# Tuning a minibinder against a bacterial polymerase beta nucleotidyltransferase domain

Target, a bacterial polymerase beta nucleotidyltransferase domain-containing protein: MTADNEFGISPTDLARIVGVFEHHEDIDEVVLYGSRAKGNYRPGSDIDLTLCGENLNLRTLNRVSNDLDDLLLPYSFDVSIYSQIENEDLIDHIQRVGVTIYRVSGERLRQVNPLG

Starting binder, 83 residues: NEAYERIYERFVRRAERFLRRNLPAFGREFVDRLIRYVNEAARRLLEEVIAAGVALAETRRRFKEHMDAVVELVERLLERARQ

This is the structural model for those sequences.
Amino acid sequence: MTADNEFGISPTDLARIVGVFEHHEDIDEVVLYGSRAKGNYRPGSDIDLTLCGENLNLRTLNRVSNDLDDLLLPYSFDVSIYSQIENEDLIDHIQRVGVTIYRVSGERLRQVNPLG
Amino acid sequence: NEAYERIYERFVRRAERFLRRNLPAFGREFVDRLIRYVNEAARRLLEEVIAAGVALAETRRRFKEHMDAVVELVERLLERARQ
């Protein structure tokens, strides 16, 4: 049995979470931020995620959120679209502490880098 | 009934975050009223599913349908604001 990783999420649970993103072709990258990215989370802390991709919309965000909820994991998810964030303090936070937990794989990567 | 309440509470938290985040051009008072409207409808759904003994899987599906409706409402509001 493996211990939780630095985010307080078991490797098995993290793999299931990442598996959700793999089924949404418009997602280029998913960035974890907030207390779990900083390492100061509590057991009830949200998993704060932001999605990166050129064709993301609120319907896709909703479907991703539904798929995450369907995993029936003991975590609360807070999911957003990075390009739609208007709060400058939040953008700065994500850029300082964000950790990429998913990036679309392949020989050709899309030239989208929200942290960049 | 704890399982039903958890489904309801997850919906309420998700809907509230969604509404506050995606309606920045609208006043706080308007968004607060919208959140109350959505939460009241969700409470009625919760009471209905408990009273009828609806299975938890079907209850989750119905709350997802409610969230779909919230997303559609926000999209319509944003479309009008751009006019």

The site on the target spans a helical stretch from L58 to D70, a loop from L72 to Y75 and a strand from S76 to S80, with D46 and Q84 nearby. It mixes acidic and polar side chains with a few hydrophobic ones and the basic R59. The binder meets it mainly through helices 1 and 3.

All structures and binding outcomes here come from computational prediction, not measurement. Each mutant carries two substitutions in the binder and is compared with the parent, the best design so far.

## The target's loop and helix

The first mutant combines R10E and V74E. In the parent, R10 hydrogen-bonds to the backbone of target Y75, and V74 grazes target L58. Once these substitutions are made, the binder is predicted to grip the target far more loosely.

No reliable pose emerges, so the new contacts are unknown. Plausibly, E10 is repelled by target D69 and E74 sits poorly beside a leucine. The starting design remains the parent.

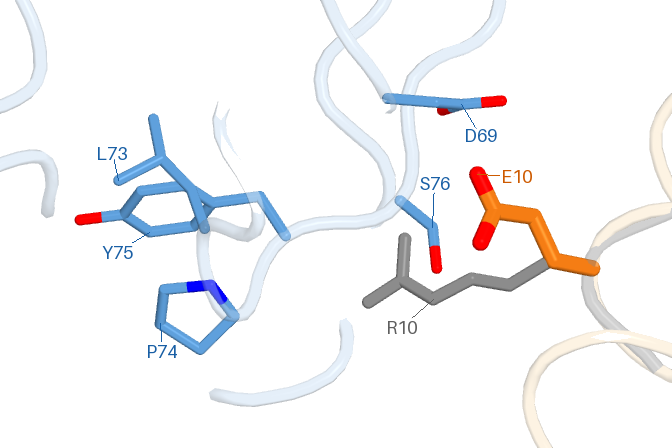
R10E, laid onto the parent's pose near target D69 and Y75, with the old side chain gray, the new one orange and target residues blue. Each close-up shows one of several predicted models, with close polar atoms joined by dashes; the text follows the consensus of the predictions, so the two can differ.

Next come D68P and E75V. Binder D68 hydrogen-bonds to target N62, while E75 lies against target R59 and forms a salt bridge with it. With this pair in place, the target is engaged much worse in the prediction, and the parent stays.

P68 only brushes N62, and V75 rests on target L58. Binder V71 and E72 pick up packing and a salt bridge, respectively, with R59. Proline lacks the backbone NH that a helix needs, so it may distort helix 3, though its effect is not isolated.

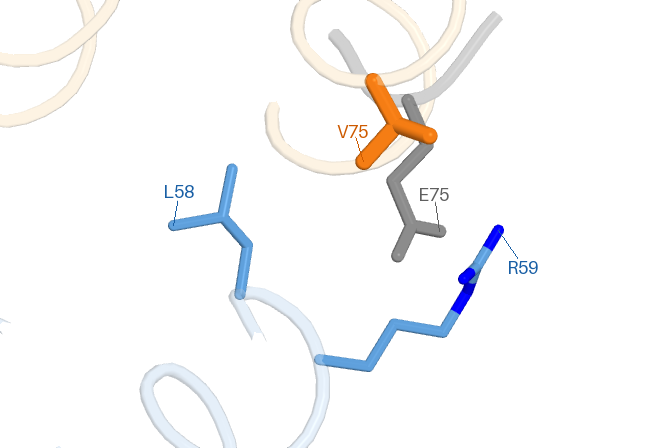
E75V beside target L58 and R59.

R10Y and K64S replace the arginine that bonds to the target's Y75 backbone and a lysine that packs against target N66 and pairs with D70. The modelled mutant looks like a large step backward and is set aside.

Y10 packs against and hydrogen-bonds to target D69, but leaves the loop backbone. S64 hardly reaches N66. Losing positive charge at both positions probably suits this acidic surface poorly.

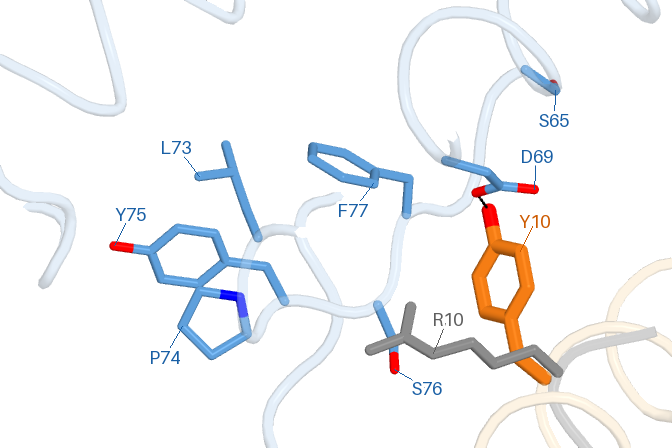
R10Y near target D69 and the L73–F77 stretch.

K64R revisits the lysine facing target N66 and D70, together with H66Q at a position with no lasting target contact. For this binder, the pair is predicted to be about binding-neutral, so the parent is unchanged.

R64 keeps the packing and the salt bridge, and Q66 stays out of contact. One long cation apparently serves as well as the other.

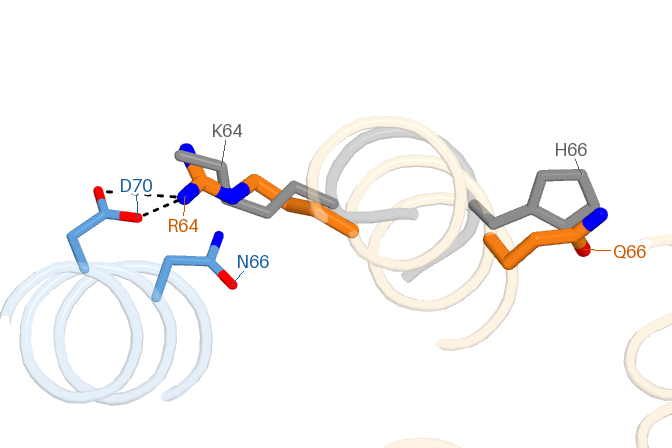
K64R and H66Q, with target N66 and D70.

Y8F and Y37F each remove a hydroxyl from a tyrosine that has no persistent contact with the target. For this mutant, computed binding is steady, and neither substitution is kept.

The phenylalanines also stay clear of the target, which likely explains the indifference.

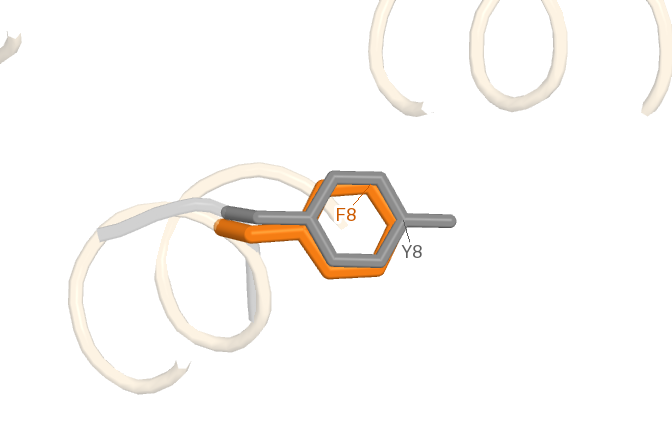
Y8F, with no target residue close enough to draw.

## Helix 1, the target's strand and L58

The next mutant carries R13K and L78Q. Binder R13 hydrogen-bonds to target S76, and binder L78 lightly touches target L58. Once both are made, the binder is expected to grip the target more tightly than the parent does. This mutant becomes the parent.

K13 keeps the S76 bond and adds a salt bridge to target D46, while Q78 still only skims L58. The new charge pair is the likelier explanation, but the two substitutions are never tested apart.

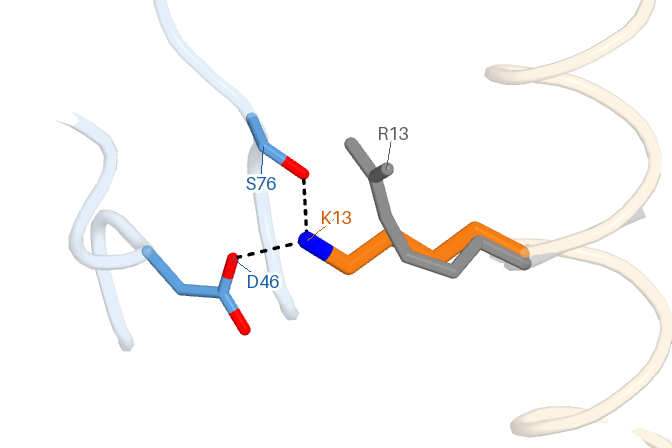
R13K with target D46 and S76.

F18L and N22Q change two residues that both rest against target L58. With them in place, the model has the target engaged better than by the parent, and both are carried forward.

L18 and Q22 still pack on L58, and the longer Q22 also hydrogen-bonds to target Q84. Binder V74 now settles against L58, although binder R14 loses its bond to the backbone of target N62. Trading a bulky ring for leucine may let the helices close more snugly around L58, and the added polar contact may help too.

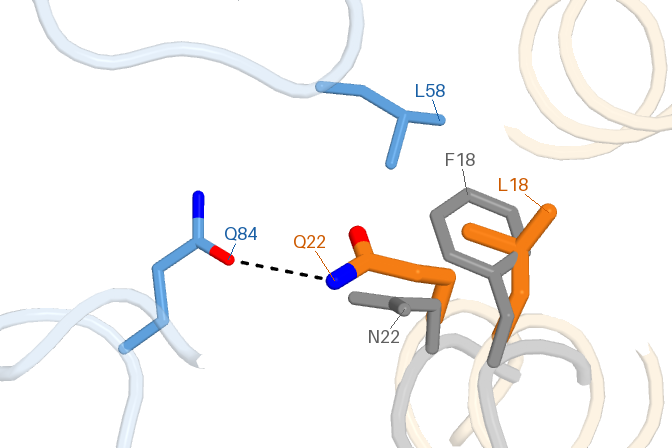
F18L and N22Q with target L58 and Q84.

R17Y and D68Y introduce two aromatic rings. In this parent, R17 forms salt bridges with target D46 and D78, packs against D78 and hydrogen-bonds to the F77 backbone. Binder D68 bonds to target N62. The mutant looks like a major setback in the prediction and is dropped.

Y17 retains only the packing on D78, and Y68 glances off target R59, N62, R63 and N66. Bulk seems a poor replacement for well-placed polar contacts.

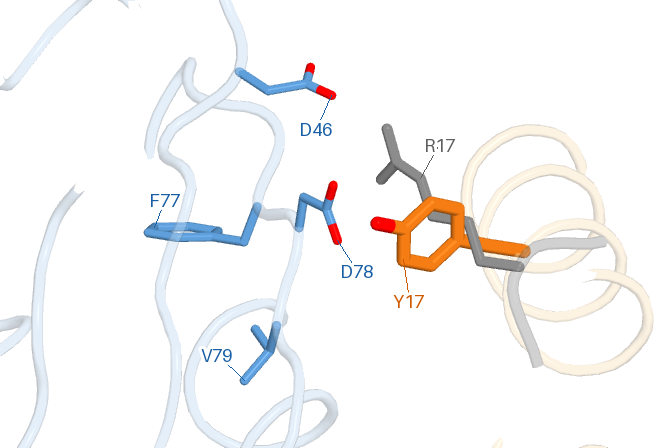
R17Y among target D46, F77, D78 and V79.

R21K alters a salt-bridge partner of target D78, and V74A shortens a side chain packed against target L58. For this binder, the pair is predicted to hinder binding, so the parent stands.

K21 preserves the salt bridge, but A74 scarcely reaches L58, and binder Q22 loses its bond to target Q84. Thinner hydrophobic packing is a reasonable suspect, though the lysine may contribute.

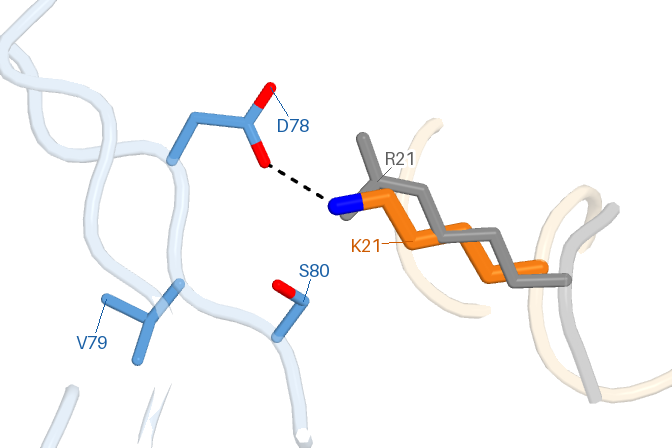
R21K beside target D78, V79 and S80.

K13L and R17K act on the residues that pair with target D46, of which R17 also holds D78 and the F77 backbone. For this mutant, predicted binding is lower, and it is not kept.

L13 makes no lasting contact. K17 keeps the salt bridges and packing but loses the backbone bond. Both losses could matter: leucine has no charge, and lysine lacks arginine's broad array of hydrogen-bond donors.

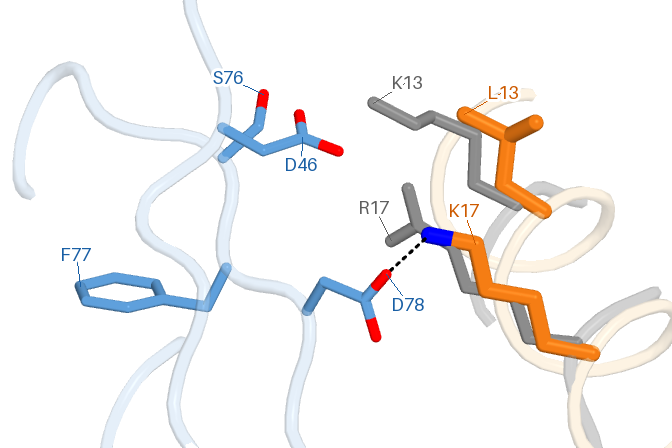
K13L and R17K with target D46, S76, F77 and D78.

## Around target N62, N66 and D69

K64Q removes the charge from the lysine facing target N66 and D70, while H66L changes a binder residue outside the interface. Once these are made, the binder is predicted to hold the target about as tightly as before. The parent is retained.

Q64 still packs on N66 and replaces the D70 salt bridge with a hydrogen bond, and L66 makes no stable contact. Reach and polarity seem to matter more than charge at position 64. That fits the tolerated arginine and suggests that the earlier serine may have suffered from shortness more than from neutrality.

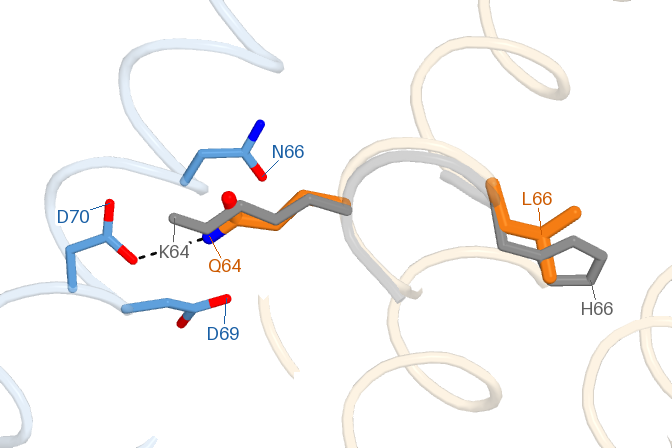
K64Q and H66L, with target N66, D69 and D70.

R10Y returns, now with Q22R. In this parent, R10 pairs with target D69 and hydrogen-bonds to the backbone of L73 and Y75, while Q22 packs on target L58 and bonds to Q84. With these substitutions in place, modelled engagement is far worse, and the mutant is discarded.

Y10 merely leans on D69, and binder R14 loses its own salt bridge to that residue. R22 keeps the Q84 bond but leaves L58. Both R10Y mutants fare badly with different partners, which points toward position 10 without proving it.

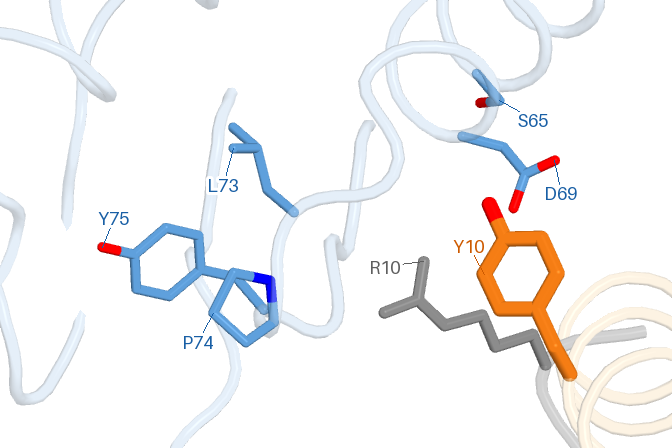
R10Y near target S65, D69, L73, P74 and Y75.

L19I and R76A change binder residues that have no regular contact with the target. In the prediction, this mutant looks like a wash, leaving the parent in place.

Neither I19 nor A76 gains a contact, so the interface presumably feels little change.

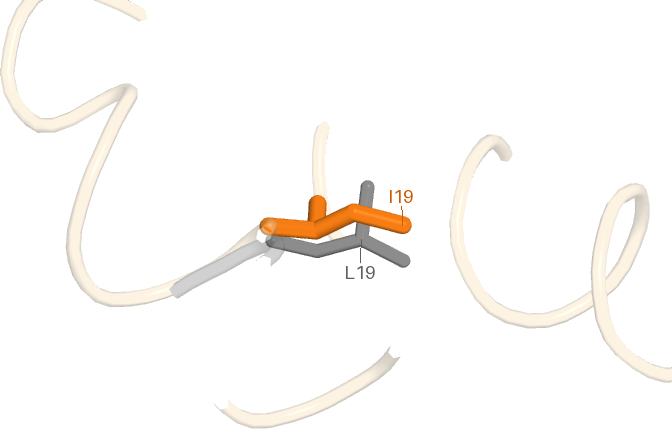
L19I, with no target residue near enough to show.

R14E and D68S both affect partners of target N62. Binder R14 hydrogen-bonds to target N62 and N66, packs on S65 and pairs with D69, while D68 bonds to N62. For this binder, the pair is computed to be roughly binding-neutral and is not adopted.

E14 only grazes S65, whereas S68 keeps the N62 bond. Binder R10 gains packing on D69 and a bond to the S65 backbone but releases Y75. Binder K64 gains a bond to the N66 backbone, and Q22 lets go of target Q84. These shifts may compensate, but the contacts do not fully explain why a charge reversal is tolerated.

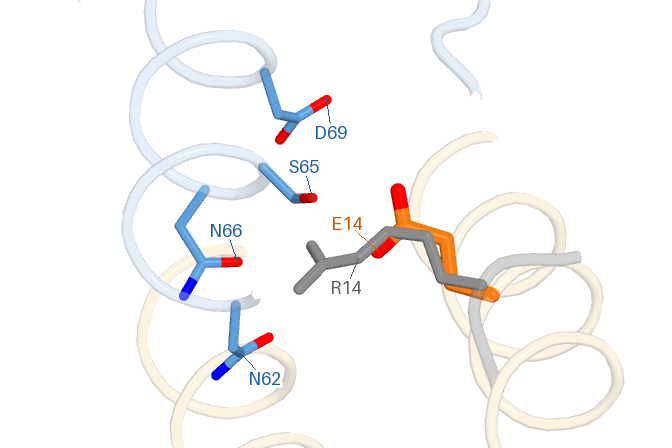
R14E among target N62, S65, N66 and D69.

R10G removes the side chain that holds target D69 and the loop backbone, and E75R reverses the charge paired with target R59. For this mutant, expected binding is lower, so the parent remains.

G10 has no lasting contact, and R75 packs against R59, bringing like charges together. Binder E72 forms a salt bridge with R59 instead, while Q22 loses target Q84. The missing arginine and the repulsion could each contribute.

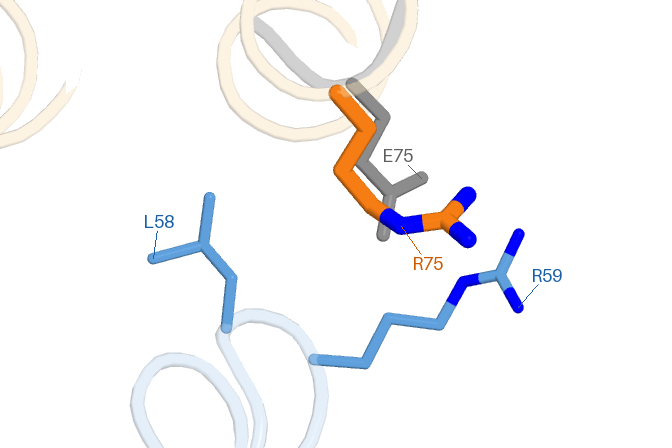
E75R beside target L58 and R59.

R14K changes the arginine spanning target N62, S65, N66 and D69, and M67E replaces a methionine that just touches N62. Once both are made, the binder is predicted to grip more loosely than the parent, which is kept.

K14 bonds to S65 and N66 and retains the D69 salt bridge, and E67 bonds to N66. Elsewhere, binder R10 gains packing on target D69 but loses Y75, Q22 loses target Q84, and R60 comes off target L72. Since position 14 tolerated glutamate in another mutant, the new charge at 67 may be what disturbs the fit, though this is not isolated.

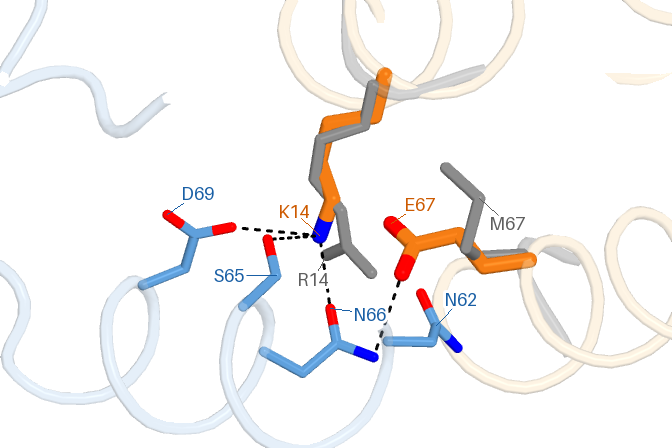
R14K and M67E with target N62, S65, N66 and D69.

## What the target wants

The best design carries R13K, F18L, N22Q and L78Q. It has a confidently modelled interface and is predicted to bind far better than the start.

Final binder: NEAYERIYERFVKRAERLLRRQLPAFGREFVDRLIRYVNEAARRLLEEVIAAGVALAETRRRFKEHMDAVVELVERLQERARQ

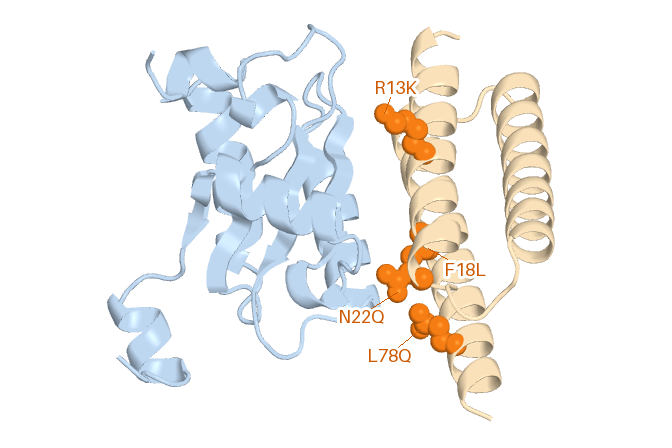
The final complex, with the target pale blue, the binder pale orange and side chains that differ from the start as orange spheres.

The predictions favor a positive face on helix 1. Binder R10 holds target D69 and the loop backbone, K13 meets D46, R17 spans D46, D78 and the F77 backbone, and R21 pairs with D78. Arginine looks preferable at 10 and 17, where it also bonds to backbone. R14 looks more negotiable despite its extensive contacts.

Around target L58, the predictions favor medium-sized hydrophobic side chains, binder L18, V71 and V74, with Q22 packing alongside and reaching target Q84. On helix 3, they favor a long polar residue at 64, a small hydrogen-bonding one at 68 and an acid at 75 opposite target R59.

They disfavor mutants that replace R10, put tyrosine at 17, place proline or tyrosine at 68, shrink or charge V74, or add an acid at 67, while the pairs tried away from the interface change little. Because every substitution comes with a partner, these preferences for individual positions remain inferences.